Shaping a minibinder against a Ramlibacter STAS/SEC14 protein

The starting design is a helical minibinder of 69 residues that rests against two helices and the nearby loops of its target, a STAS/SEC14 domain-containing protein from Ramlibacter sp. Every structure and outcome here is computed, and none is measured.

Target sequence: MDITMNAEPFRYSIERLGTHIEVRVTGNATLDEFVALIDAMAFETRKHRDRRALVNLLQVVNELKFTDHFQIGEEAARKLQNLDRLASIVPPDRITRTSEKVAQHKGMELRVFTDHAEALGWLIAV

Starting binder sequence: MRERREEIEDDLYRRLYDYRKRGAFSRRVWELLDELYDRKGEVAVLVALAIHFYIGLDLEEVVRGFLSA

Folding the sequences together gives this model.
């Protein structure tokens, strides 16, 4: 499997790992594609009664606007309330807290990390 | 250090969310925030919002000042 960030369309996979699901996302992502991912996660996590999800965004390229990040936080908070915790992992030079803060305002336990081990530790802690 | 910065950020996002729900900002204002974010990043947007909400200066004028720098 060979993924190049500049050439790849938006793709994701969902893997069930016992303690949580892991969503790996690659390619160039638009707002609509992020919203579609949230919809897919909402369906999948309710179907299988998943309570914890980790979204790996380390291979994502995006040019999202400020208002797009705001909308992503709103959509996540509205559609993923079935989750106890949601962690996302982004490159350090791309960390933004807009979606995190919006989701937290709506009562969702979403946190953004730059380190996978730290994210997982928080995500699966009792 | 977490207490003060996070308290301010939390308050700014709460106010911003309320404005979005009420439609208090025009489309042009949201477009200016998008432009500021694109050119100067999230921290610049938060500073501009803080000046607007806490000091009371006109948001368009504040954003244009940042974009001119």
């Amino acid at each position: 499997m060979d993924i190049t960030m500049n050439a790849e369309p938006f793709r994701y996979s969902i893997e069930r790992l016992g303690t949580h699901i892991e969503v790996r996302v690659t390619g160039n992502a638009t707002l609509d594609e992020f919203v579609a991912l949230i919809d897919a996660m909402a369906f999948e996590t309710r179907k299988h009664r998943d309570r914890r999800a980790l979204v790996n965004l380390l291979q994502v390229v995006n040019e999202l606007k400020f208002t797009d990040h705001f909308q992503i936080g709103e959509e996540a908070a509205r559609k993923l309330q079935n989750l106890d915790r949601l962690a996302s992992i982004v490159p350090p030079d791309r960390i933004t807290r807009t979606s995190e803060k919006v989701a937290q305002h709506k009562g969702m336990e979403l946190r953004v990390f730059t380190d996978h081990a730290e994210a997982l530790g928080w995500l699966i802690a009792v | 250090m977490r207490e003060r910065r996070e308290e301010i950020e939390d308050d700014l996002y709460r106010r911003l969310y309320d404005y979005r729900k009420r439609g208090a900002f025009s489309r042009r204002v949201w477009e200016l925030l998008d432009e500021l974010y694109d050119r100067k990043g999230e921290v610049a947007v938060l500073v501009a919002l803080a000046i607007h909400f806490y000091i009371g200066l006109d948001l368009e004028e504040v954003v244009r000042g940042f974009l001119s720098a």

From the binder's first helix, Y13, L16, Y17 and R20 cover a patch built around target F66 and F70, while binder D10 and R20 form salt bridges with target K101 and E74, respectively. On the second helix, D34 hydrogen bonds to the backbone of target F66 and T67, and binder W30 and Y37 flank it. On the third, E42 reaches target T96, R97 and T98. Each variant below is made from the current lead, the best design so far, and all changes are in the binder.

What happens with R14P and K21R, both on the first helix? The pair is computed to be about neutral, so the starting design stays. Proline lies against target H105 as arginine did, and position 21 has no lasting contact either way. Binder E9 and Y17 pick up contacts with target R97 and V102, while binder R20 loses its salt bridge.

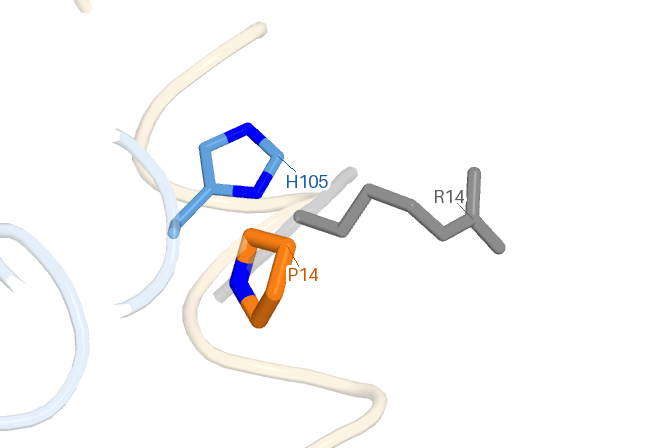
R14P is shown beside target H105, with the old side chain gray, the new one orange and the target blue. Throughout, dashed lines are the polar contacts of just the one model drawn; the description keeps to bonds found in a majority of the models.

What if R14P comes with Y37F on the second helix? This is a predicted gain, and both changes enter the current lead. Without its hydroxyl, residue 37 gives up a hydrogen bond to target H69, but the ring stays against target K65, F66 and H69 and now meets T96 too. Binder P14 again touches target H105. Y37F may make the difference from the previous variant, though it is not tested alone.

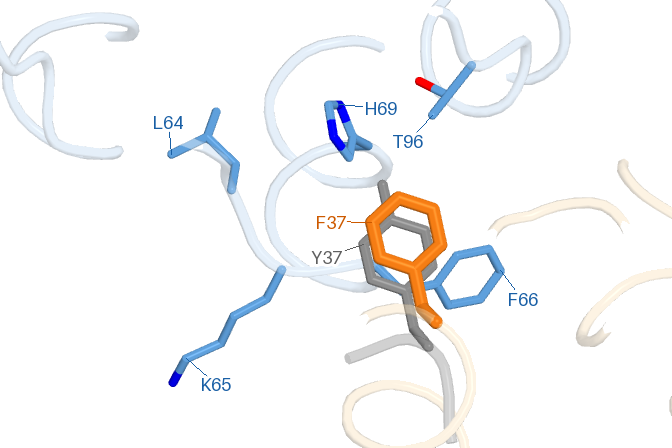
Y37F is shown among target L64, K65, F66, H69 and T96.

How does the design fare with R20F on the first helix and E42M on the third? The predicted loss is large, and the binder can no longer be placed reliably. Binder R20 paired with target E74, and binder E42 hydrogen bonded to target R97 and T98. Nonpolar side chains cannot replace those bonds, which may explain the result, but the blame cannot be divided.

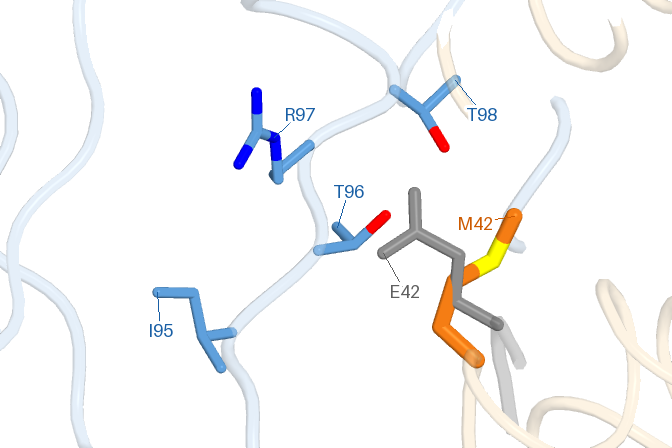
E42M appears with target I95, T96, R97 and T98.

What does Y13L do on the first helix? It is computed to be strongly favorable and joins the current lead. Leucine keeps the contacts with target F66, T98 and K101 while dropping the hydrogen bond to T98. Further along, binder Y17 and D18 gain hydrogen bonds to target E74 and H105, although binder R20 loses its salt bridge. The smaller side chain plausibly lets the helix settle better.

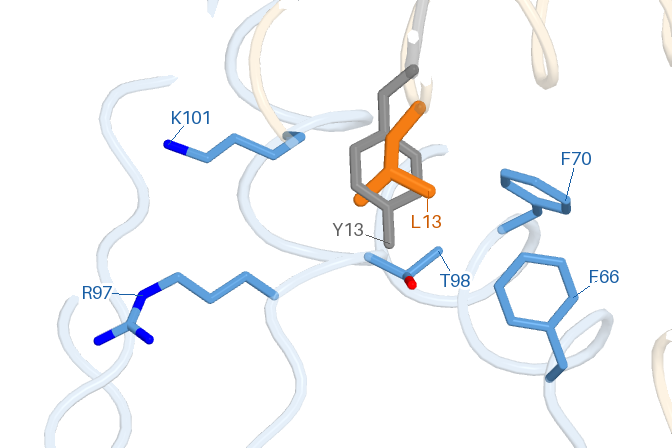
Y13L is shown with target F66, F70, R97, T98 and K101.

Does R28E, a charge reversal on the second helix, matter? The prediction is essentially unchanged, and the change is not kept. Neither side chain holds a contact with the target, so the charge here probably has little to act on.

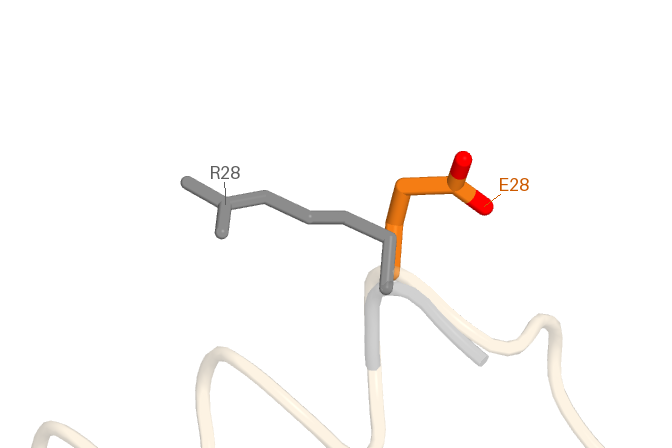
R28E is shown with no target residue near enough to draw.

What comes of D18N on the first helix with E42K on the third? The result is a large predicted loss. Asparagine still hydrogen bonds to target H105. Lysine, however, abandons the bonds to target R97 and T98 for one to the backbone of I95. It cannot accept hydrogen bonds as glutamate does, a likely cause, though D18N may contribute.

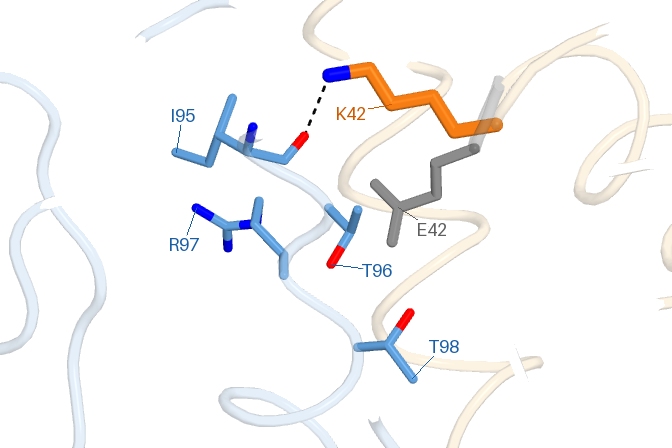
E42K is drawn beside target I95, T96, R97 and T98.

How does the second helix take D34Y? The change is computed to be strongly unfavorable, leaving no dependable bound arrangement. Aspartate bonded to the backbone of target F66 and T67 at the start of a helix, where exposed amide groups welcome a compact acceptor. Tyrosine is probably too bulky for that role.

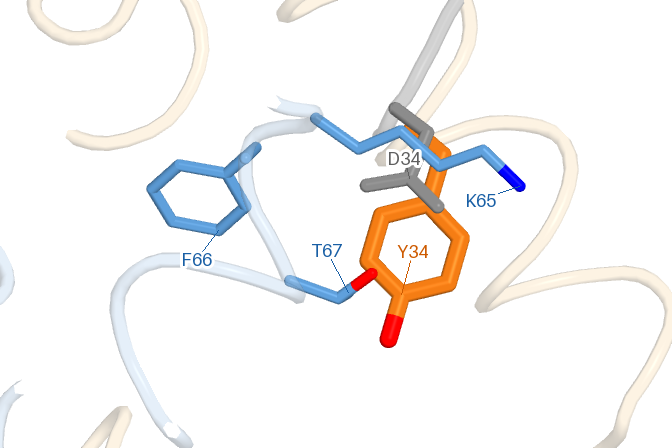
D34Y, overlaid on the earlier design's pose, is shown with target K65, F66 and T67.

What about restoring tyrosine with F37Y, alongside G65F on the fourth helix? The variant is predicted to be level with the current lead, which stays. Binder Y37 regains its hydrogen bond to target H69 and loses touch with T96, perhaps an even trade. Binder position 65 makes no persistent contact before or after.

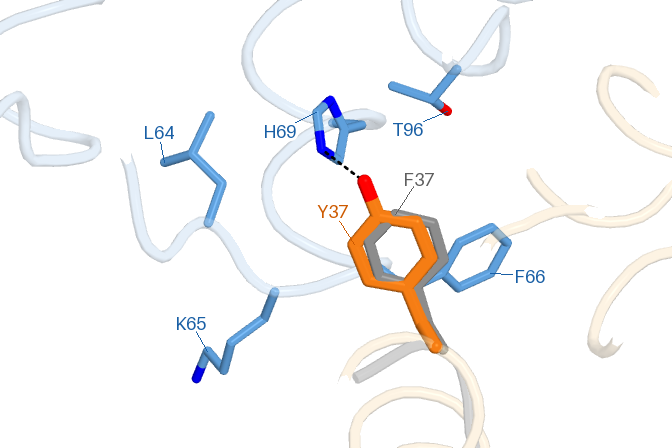
F37Y appears among target L64, K65, F66, H69 and T96.

What follows from D18S on the first helix? It brings a predicted loss. Aspartate both touched target H105 and hydrogen bonded to it, whereas the shorter serine hardly reaches it. A new salt bridge between binder E9 and target R97 apparently does not compensate.

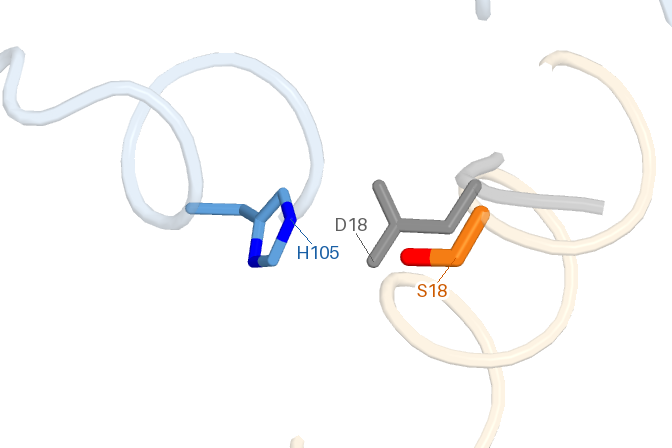
D18S is shown next to target H105.

And if F37Y is paired with E9Q on the first helix? There is little computed difference, and neither change is carried forward. Glutamine lies against target R97 and K101 as glutamate did, suggesting that this charge is dispensable. Tyrosine keeps the ring's contacts and adds the bond to target H69, again without evident benefit.

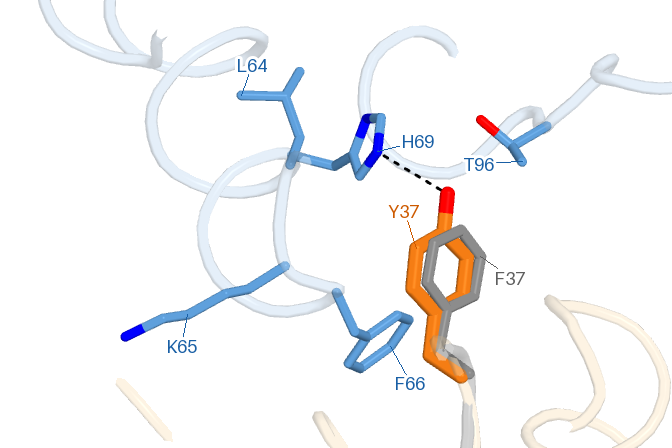
F37Y is drawn with target L64, K65, F66, H69 and T96.

What do the first-helix neighbors L16Y and Y17H do together? They produce a large predicted loss, with no trustworthy placement of the binder. Binder L16 rested on target F66 and F70, and binder Y17 spanned target F70, E74, V102, H105 and K106. Tyrosine may crowd the first site, and histidine may cover too little of the second, but the effects cannot be separated.

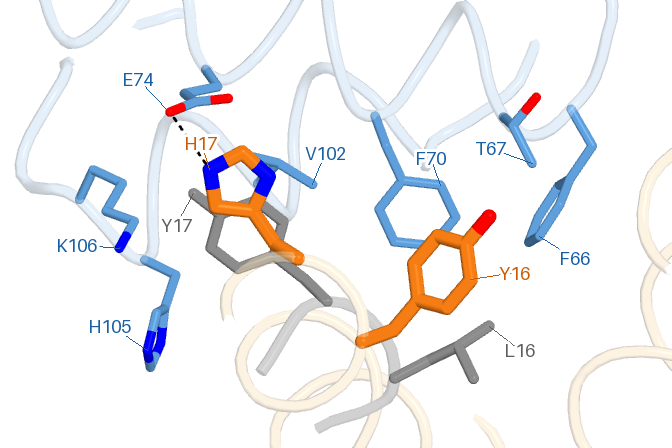
L16Y and Y17H are shown with target F66, T67, F70, E74, V102, H105 and K106.

How does the first helix respond to P14G? This is computed to be strongly unfavorable. Proline leaned on target H105, which glycine only grazes. Binder E9 also leaves target R97 and K101, and binder Y17 loses its bond to target E74, although the salt bridge from binder R20 returns. The missing side chain and added flexibility may both unsettle the helix.

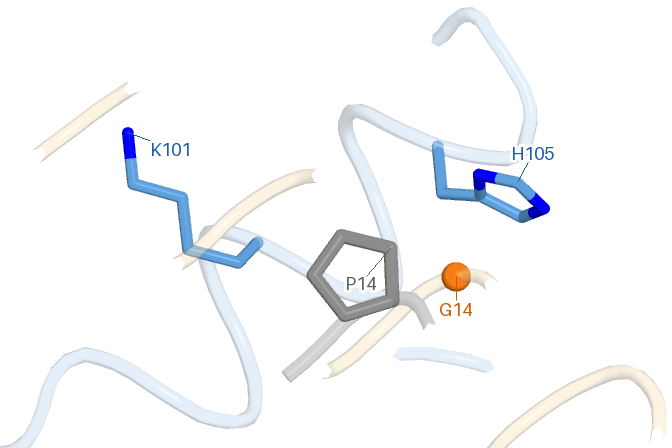
P14G appears beside target K101 and H105.

What happens when D18Y puts a ring on the same helix? A large loss is predicted. Tyrosine finds no stable contact, so the hydrogen bond to target H105 disappears, and binder Y17 also comes away from that histidine. Together with D18S, this suggests that the position needs a polar group at the proper reach.

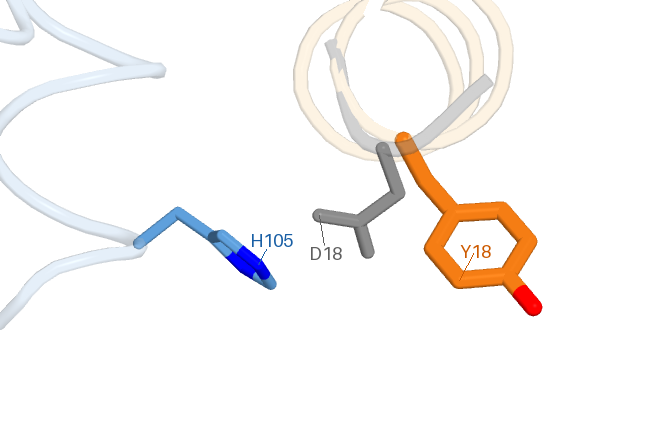
D18Y is drawn near target H105.

Where does P14Q, also on the first helix, leave the design? It is a large predicted loss, and the binder's position becomes uncertain. Proline's contact with target H105 may matter, but the long, polar arginine did about as well as proline earlier, so the contacts do not explain this result.

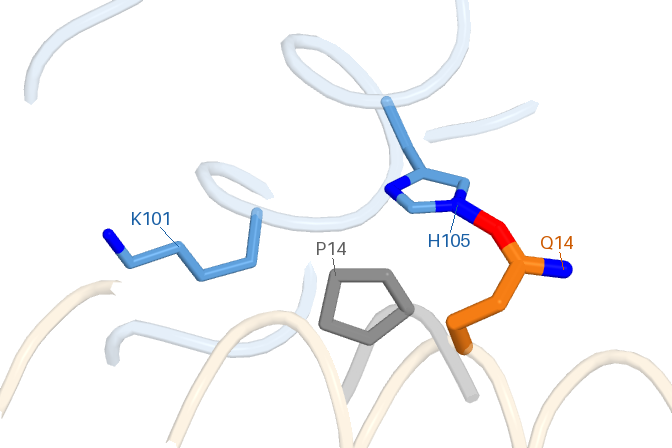
P14Q is shown with target K101 and H105.

What if D34N and E42N replace acids with amides on the second and third helices? The computed effect is roughly neutral, and the current lead stands. Binder N34 preserves aspartate's hydrogen bonds to target F66 and T67. The shorter binder N42 bonds to target T96 in place of R97 and T98. Hydrogen bonding therefore seems to matter more than negative charge at both sites.

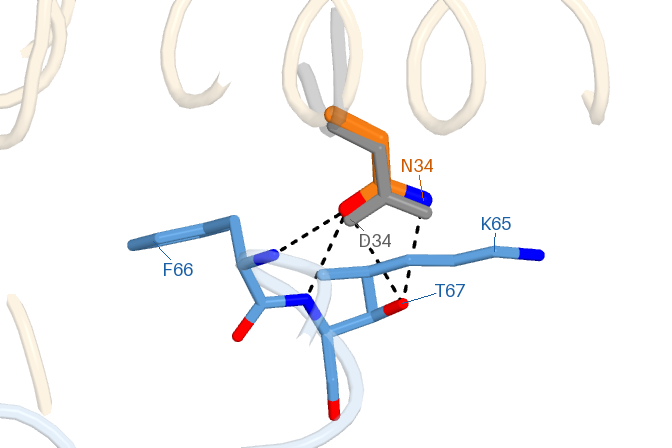
D34N appears with target K65, F66 and T67.

How do L16V on the first helix and D34S on the second work out? Together they are computed to be strongly unfavorable. Valine keeps contact with target F70 but loses F66. Serine only brushes target K65, F66 and T67, and aspartate's hydrogen bonds are gone. Those bonds are a plausible cause, though the pair does not isolate it.

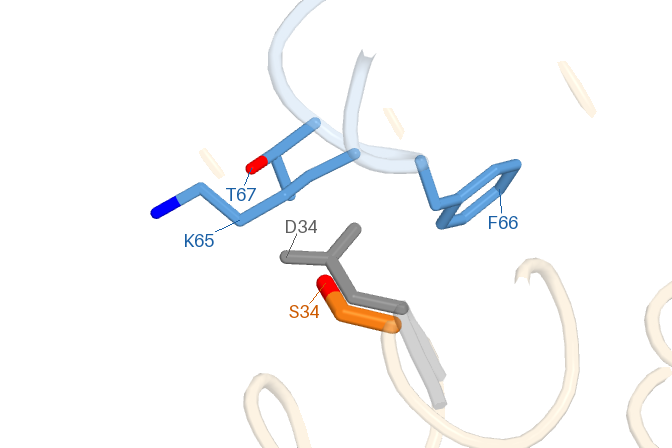
D34S is drawn beside target K65, F66 and T67.

What does L16A do on the first helix? It gives a predicted gain and becomes part of the current lead. Alanine leaves target F66 and scarcely meets F70, yet binder L13 and E42 gain contact with target R97, and binder P14 with target K101. Less bulk may let the surrounding residues seat better. This also points toward D34S in the previous loss, although valine suits a helix less well than alanine does.

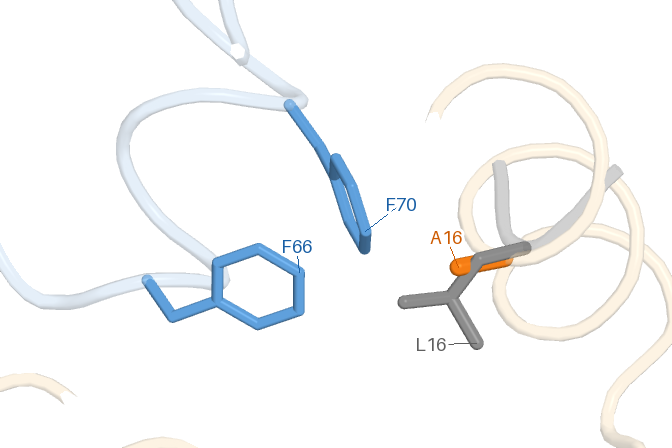
L16A is shown near target F66 and F70.

The best design overall carries Y13L, R14P, L16A and Y37F. It is a large predicted gain over the start, and its interface is modelled with confidence.

Final binder sequence: MRERREEIEDDLLPRAYDYRKRGAFSRRVWELLDELFDRKGEVAVLVALAIHFYIGLDLEEVVRGFLSA

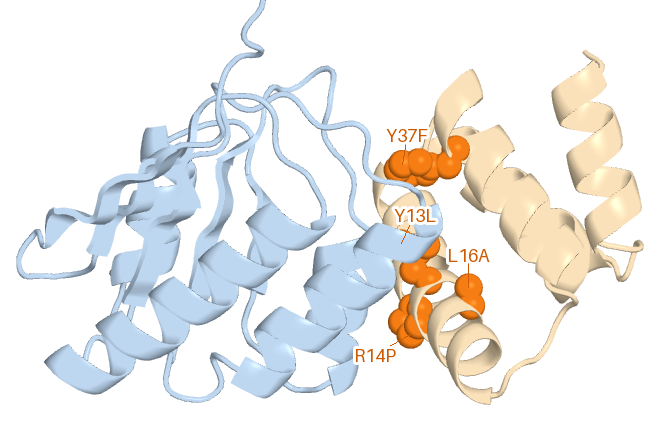
The whole final complex is shown with the target pale blue, the binder pale orange and the side chains that differ from the start as orange spheres.

Against this target, the predictions favor nonpolar cover for target F66 and F70, supplied by binder L13, Y17, W30, F37 and V45. Fit appears to count for more than size: leucine is preferred to tyrosine at binder position 13, and alanine to leucine at 16. Position 37 takes either phenylalanine or tyrosine in the later variants. Around target H105, the favored binder arrangement is proline at 14, tyrosine at 17 and aspartate at 18.

The predictions also favor hydrogen bond acceptors at two binder positions: aspartate or asparagine at 34, facing the backbone of target F66 and T67, and glutamate or asparagine at 42, beside target T96 to T98. Binder D10 and K21 add modelled salt bridges to target K101 and E74, though their worth is not tested separately. The changes to avoid are glycine or glutamine at 14, serine or tyrosine at 18, and tyrosine at 34. Serine at 34, lysine or methionine at 42, phenylalanine at 20, tyrosine at 16 and histidine at 17 are also suspect, although each appears only within a pair computed to be unfavorable.